A tryptophan, the largest of side chains, sits among the beta strands of this target, a single-stranded DNA-binding protein from Microbacterium. Elsewhere along the strands, greasy patches alternate with charged ones. Structures here are computed, and changes in binding come from a model's assessment of each interface, not from measurement.

The target: MSDIITVTGNVAGPPEFKITAGGLAVANFRLGSAQRRLDRSTGTWVDDGTNWYNVSAFRGLAEHIAASVTKGEPLVVTGRLRLRAWESGGKKGVSIDIDADTVGHDLRWGTSTYTKQSTAQGAASASETTPAVAQDAWAAPGAEDAATPTLPSETPF

The starting design, a 93-residue minibinder: QLYIVSPEDRAAFMEFMRALYENPDQPSTVTLRGRTYTLSGAEMADYPDLGFAIEASYERVKDGMSDEDAFAFIMFKFEIFIDRMREERAARQ

Predicted starting complex, target first:
């Protein structure tokens, strides 16, 4: 079970968006969450760096992000958090990934106009049935042994 | 914006990733979806987005995503990561 996080921030660039051959919509963007702290010596709020998040989304959410979100817009994102420390060439850092469940505009700074999407009309979306057997087959270690080497769970990158 | 990943692309990517893992200081070259990449595992270490994509794909397959879609997502994240790395290097000259 992944940790769940909610963050706010601004979009760094236009979301990347693709639709796979299987019809899966995928989207990705970076979100910058400026941090602030109270400087006790002056009583003012000062910058305390920026947390950068790589945000991914799928299906209808991905489509709506691609149609609604542009660079600089303030967002709220809730989703599954992943962290990975890295070290390369004598440098260290932390990469932060959010597999988004929900994305919305942060209305603290503006207004929006909501358009209800006719999300793939009910009849068209009926074909998204999940096969129960496929879930276990893909995750099982033996499912990949016959055709393709299994990637290690830890990588140098 | 149709994103096609052939079985040949999948096989080439898996061999490429294995080579990077086994010899991380040695650059390897692969052609994927008509684009050629030359990287070492050490160069990839600054950008662990691929590991995140693999983890997310395992979870999504458990929730019913097809293996083909899961791999397409991994490749999508790989291309974003590499394009970002190239842009950052070009900006620094």

The binder lays F73 and F76 of its fourth helix across the strands around target V26. Every round edits the working design, the best so far.

Problem: What does E55A/D67E do to the starting design?

Solution: It makes a poorer predicted binder, with no reliable placement on the target. Binder E55 forms a salt bridge with target R84 that alanine cannot make, while D67 has no steady partner. The missing bridge may matter, but the edits are not tested separately.

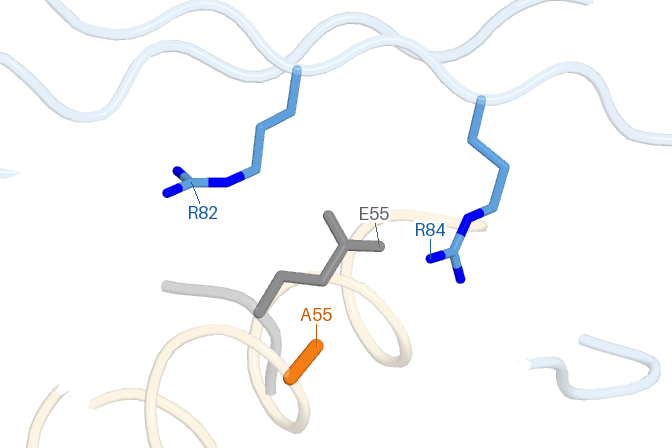
E55A overlaid on the earlier pose near target R82 and R84, with the old side chain gray, the new one orange and target residues blue. The close-ups each come from a single predicted structure, whose polar contacts are dashed; the text follows the consensus of the predictions, so the two can differ.

Problem: How does Q1E/M44Y fare?

Solution: This variant is expected to bind far more weakly, and its pose is uncertain. Binder Q1 rests against target F17 and hydrogen-bonds to I19, backbone to backbone; M44 makes no lasting contact. Glutamate could keep that backbone bond, so the contacts leave the drop unexplained.

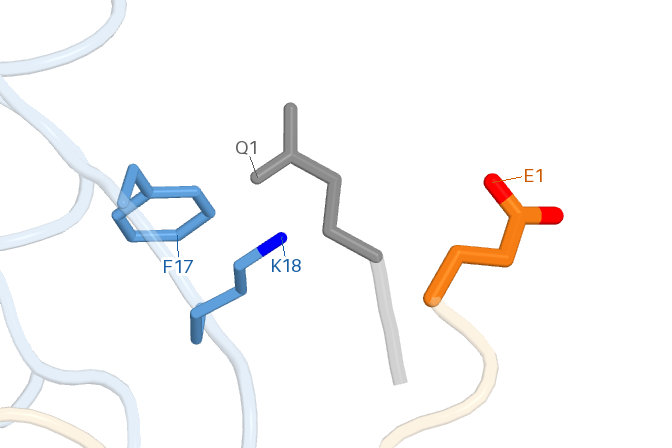
Q1E overlaid on the earlier pose, beside target F17 and K18.

Problem: What about A53N, in a binder loop?

Solution: The result is a better predicted binder and becomes the working design. Alanine has no steady contact, whereas the longer, polar asparagine reaches target R84. The pose shifts: binder I4, L50 and A56 meet target A21, R30 and R84, respectively, while binder F52 leaves R84 and K77 loses its hydrogen bond to target N28. The gain may owe as much to this resettling as to asparagine's own contact.

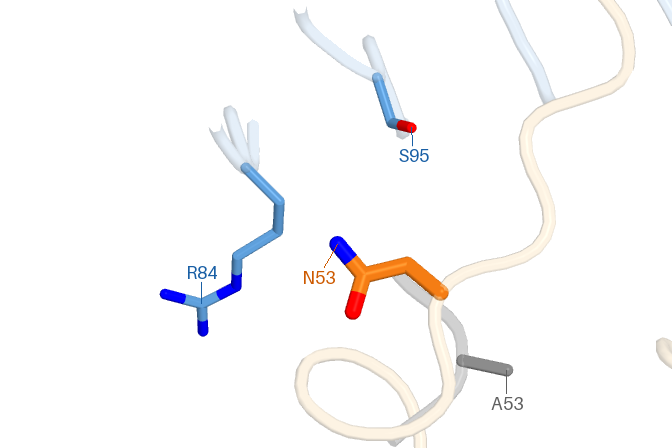
A53N near target R84 and S95, with the old binder laid onto the new pose.

Problem: What comes of Y3M/I54V/I82V?

Solution: Predicted binding strengthens, and all three edits are carried forward. Like tyrosine, binder M3 lies against target K18 and shares a backbone hydrogen bond with I19, though the bond to A21 goes. Binder positions 54 and 82 have no steady target contact before or after. Nothing here explains the gain or singles out an edit.

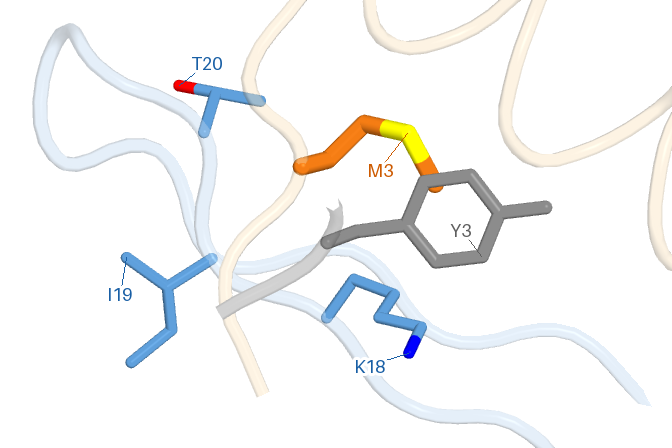
Y3M beside target K18, I19 and T20.

Problem: How does the fourth helix take K77M?

Solution: A weaker binder is expected. Methionine touches target N28 just as lysine does, but the pose moves, breaking the salt bridges from binder D46 to target K91 and from binder D63 to target R80. Lysine's charge may help set the binder's orientation.

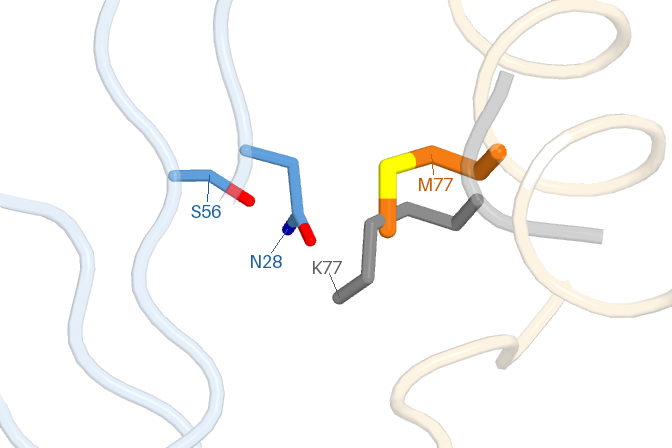
K77M near target N28 and S56.

Problem: Where does V54I/D69N/R84N lead?

Solution: To a much poorer predicted binder, which the model cannot place with confidence. In the working design, binder D69 hydrogen-bonds to target T20 and touches L24, while binder R84 hydrogen-bonds to target N28 and leans on R30. V54 has no steady contact. Altering both polar positions may loosen the fourth helix's hold.

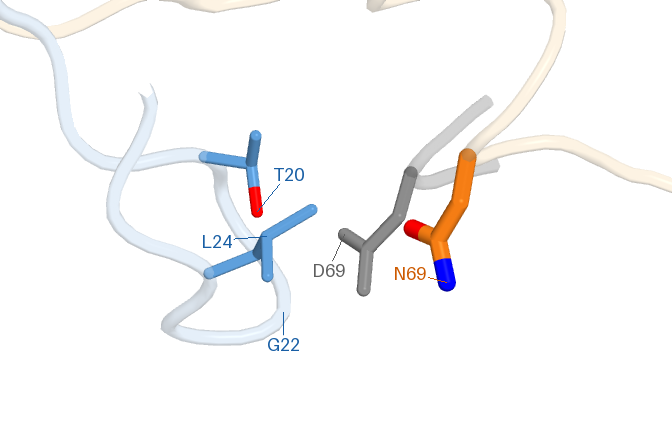
D69N overlaid on the earlier pose, near target T20, G22 and L24.

Problem: What happens with R18Q/D69H?

Solution: The variant is expected to be a far weaker binder, with no dependable pose. Binder R18 has no regular target partner, so suspicion falls on position 69, where a histidine ring may not reproduce aspartate's bond to target T20. An indirect effect of R18Q remains possible.

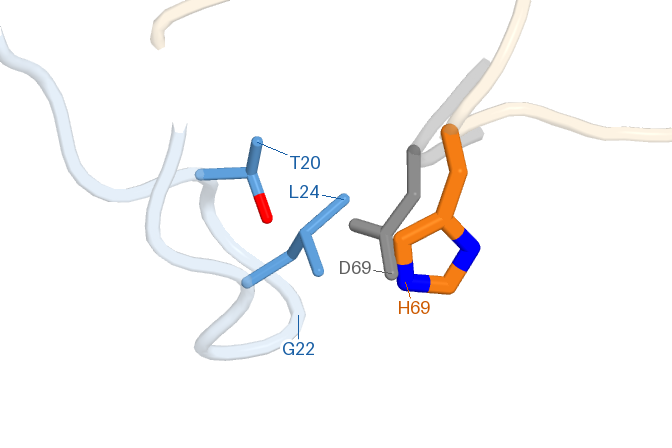
D69H overlaid on the earlier pose, near target T20, G22 and L24.

Problem: And P48I/E55N?

Solution: Predicted binding falls sharply, and the placement becomes uncertain. Binder P48 sits against target W86, the tryptophan, and makes a backbone hydrogen bond to S95, while E55 by now has no steady contact. Proline stiffens a loop and fits well against aromatic rings, so its loss is a plausible, unproven cause.

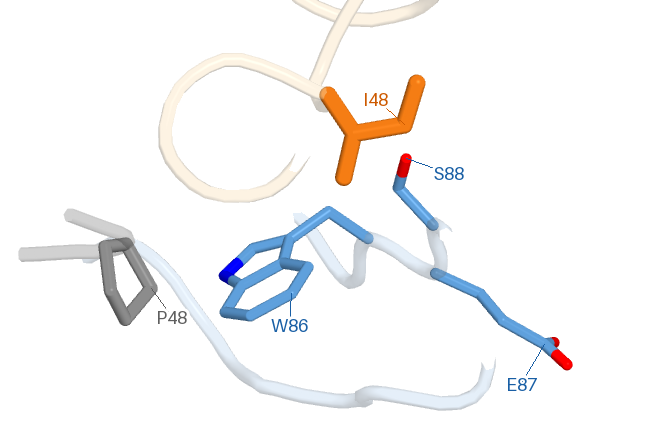
P48I overlaid on the earlier pose, beside target W86, E87 and S88.

Problem: What follows from removing opposite charges with D49N/R60V?

Solution: The pair gives a poorer predicted binder. Binder D49 has a salt bridge to target R30 and a backbone hydrogen bond to N54; asparagine instead makes a backbone bond to R30 and touches target W52. Valine at binder position 60 avoids arginine's like-charge encounter with target R82 and touches F58 and D99, but gives up the salt bridge to D99. The new contacts apparently do not repay the lost charge pairing.

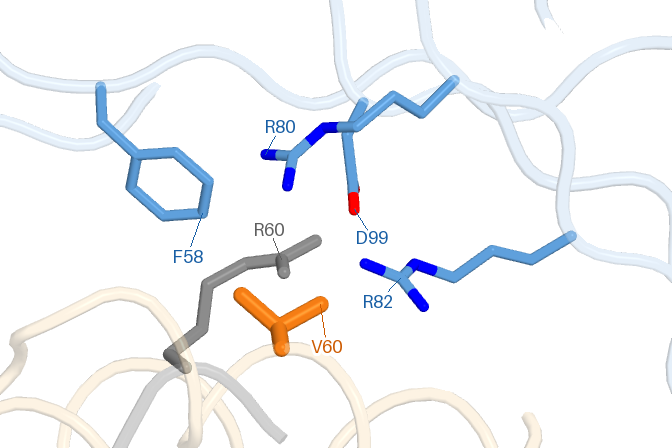
R60V among target F58, R80, R82 and D99.

Problem: How about D49N/D69E?

Solution: Far weaker binding is expected, and no trustworthy pose emerges. Binder N49 again lacks the charge to pair with target R30. E69 keeps its charge but is longer than aspartate, perhaps too long for the fit against target T20 and L24. Every replacement of D69 so far accompanies a large drop, though always alongside other edits.

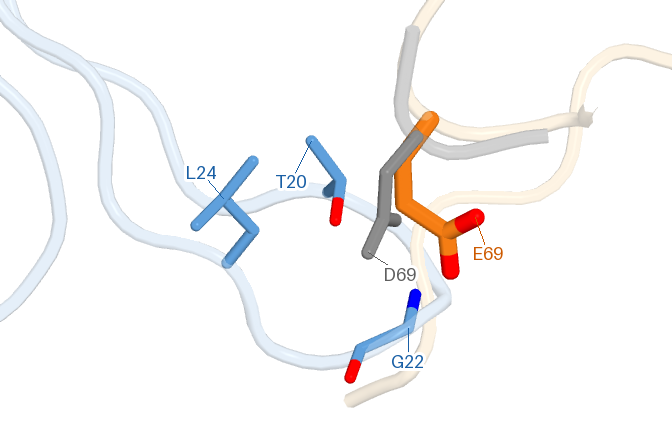
D69E overlaid on the earlier pose, near target T20, G22 and L24.

Problem: What is the effect of E59A/K62M?

Solution: This is a much poorer predicted binder. Binder E59 lies along target R82 and forms a salt bridge with it, whereas alanine only grazes it. Position 62 has no steady contact either way. At target A21, binder M3 gains a backbone bond and I4 loses its hold. The lost bridge is the most visible suspect.

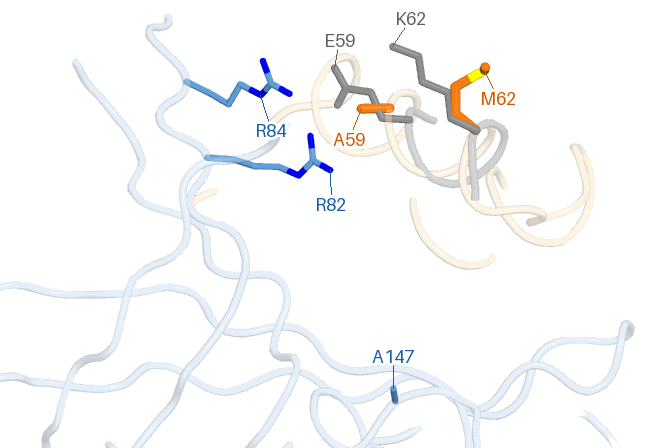
E59A and K62M, with target R82, R84 and A147.

Problem: How does the interface respond to M65Y/D67M/F73Y?

Solution: The model expects a far weaker binder. Binder M65 touches target L24 and F58, but tyrosine keeps only L24; position 67 stays unengaged. Binder Y73 retains target V26 and F58 and now hydrogen-bonds to S56. The pose shifts, and binder D63 loses its bridge to target R80. The added bulk may fit this largely greasy patch badly, despite the new hydrogen bond.

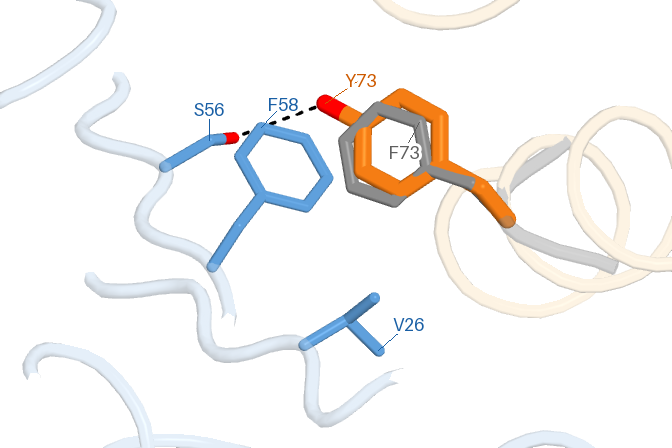
F73Y against target V26, S56 and F58.

Problem: What if two isoleucines shrink, in I4V/I74V?

Solution: A stronger binder is expected, and this becomes the working design. Neither valine holds a steady target contact, and binder position 4 gives up A21. As the pose shifts, however, the first helix meets the target's C-terminal tail: binder L20 touches F157, and Y21 touches P152 and T155. This packing may outweigh the lost bridges from binder E59 and D63 to target R82 and R80, though how the valines bring it about is unclear.

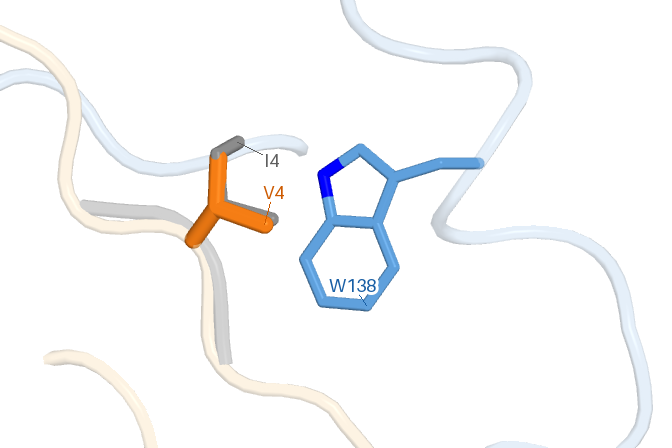
I4V near target W138, with the old binder laid onto the new pose.

Problem: What does M3Y/V4I/M14R bring?

Solution: A poorer predicted binder. Binder Y3 and I4 recover their contacts with target A21. Binder M14 nestles against target P149 and L151, while arginine instead pairs with E154 and touches P156. The pose moves, and binder Y21, A45 and F52 lose tail contacts. The tail may prefer a greasy partner here, but the two reversions cloud the verdict.

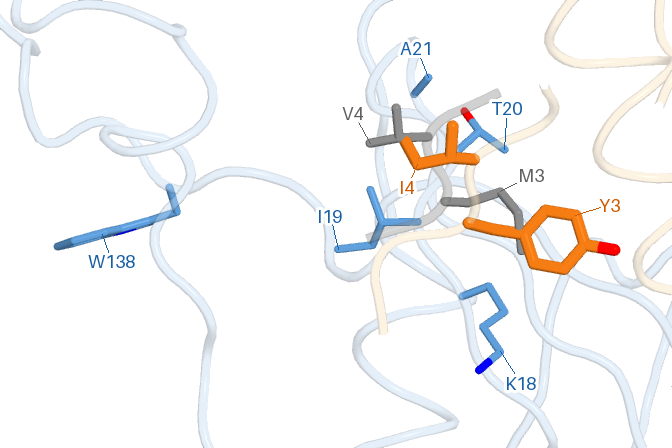
M3Y and V4I, with target K18, I19, T20, A21 and W138.

Problem: What does R60N do alone?

Solution: It is expected to weaken binding. Binder R60 lies against target R82 and D97 and forms a salt bridge with D99; the short, neutral asparagine only brushes R82 and D99. In the shifted pose, binder A45 gains contacts around target W86, but M17, L20 and Y21 lose some with the tail. As with valine earlier, the missing reach and charge are likely reasons.

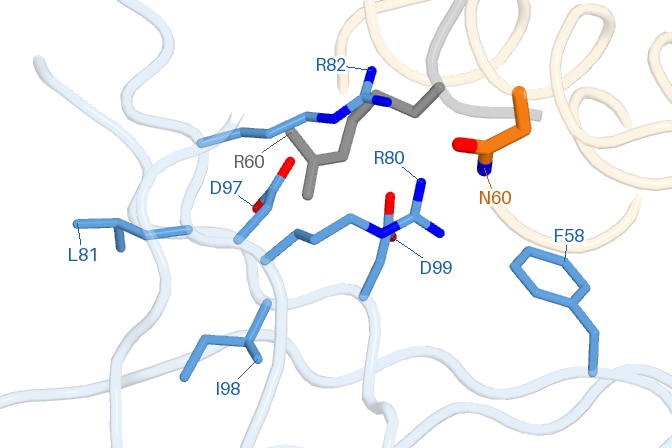
R60N near target F58, R80, R82, D97 and D99.

Problem: And M65N alone?

Solution: Predicted binding is essentially unchanged, so the working design keeps methionine. Binder N65 trades packing against target L24 and F58 for a hydrogen bond to R59, and other contacts come and go. The exchange seems roughly even.

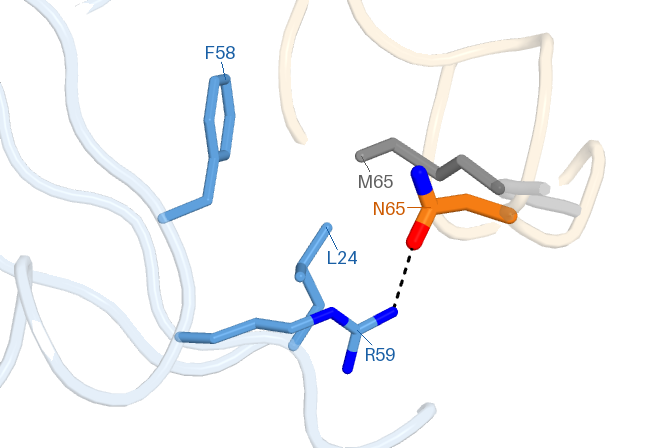
M65N beside target L24, F58 and R59.

The best design overall carries Y3M/I4V/A53N/I54V/I74V/I82V. It is a far better predicted binder than the start, with a confidently modelled interface.

Its sequence: QLMVVSPEDRAAFMEFMRALYENPDQPSTVTLRGRTYTLSGAEMADYPDLGFNVEASYERVKDGMSDEDAFAFVMFKFEIFVDRMREERAARQ

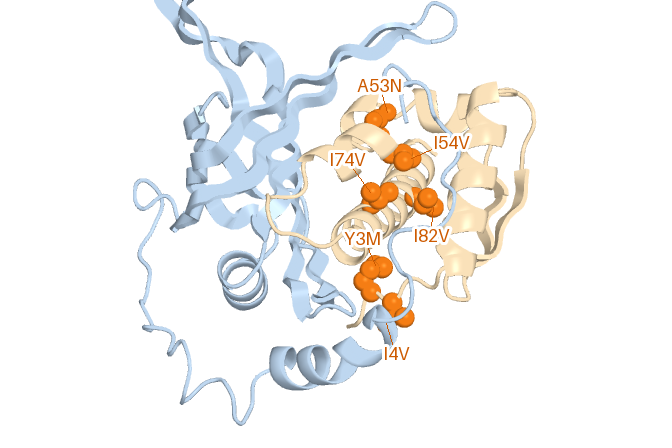
The final complex, with the target pale blue, the binder pale orange and side chains that differ from the start as orange spheres.

The predictions favor a binder that covers both the strands and the tail. On the strands, binder F73 and F76 supply flat, greasy rings around target V26, with a short acid at 69 for target T20 and a proline at 48 for W86, although these choices are never tested singly. Single edits support arginine at binder position 60, facing target D99, and lysine at 77, beside N28.

For the tail, the predictions favor hydrophobic or aromatic side chains at binder positions 14, 17, 20 and 21, plus asparagine at 53, which ends up touching target R84 and hydrogen-bonding to T155 and the F157 backbone. Binder position 65 accepts either methionine or asparagine. The modelled outcomes argue against neutralizing R60 or K77 and, less directly, against replacing D69, removing the acids at 49 and 59, or putting tyrosines at both 65 and 73.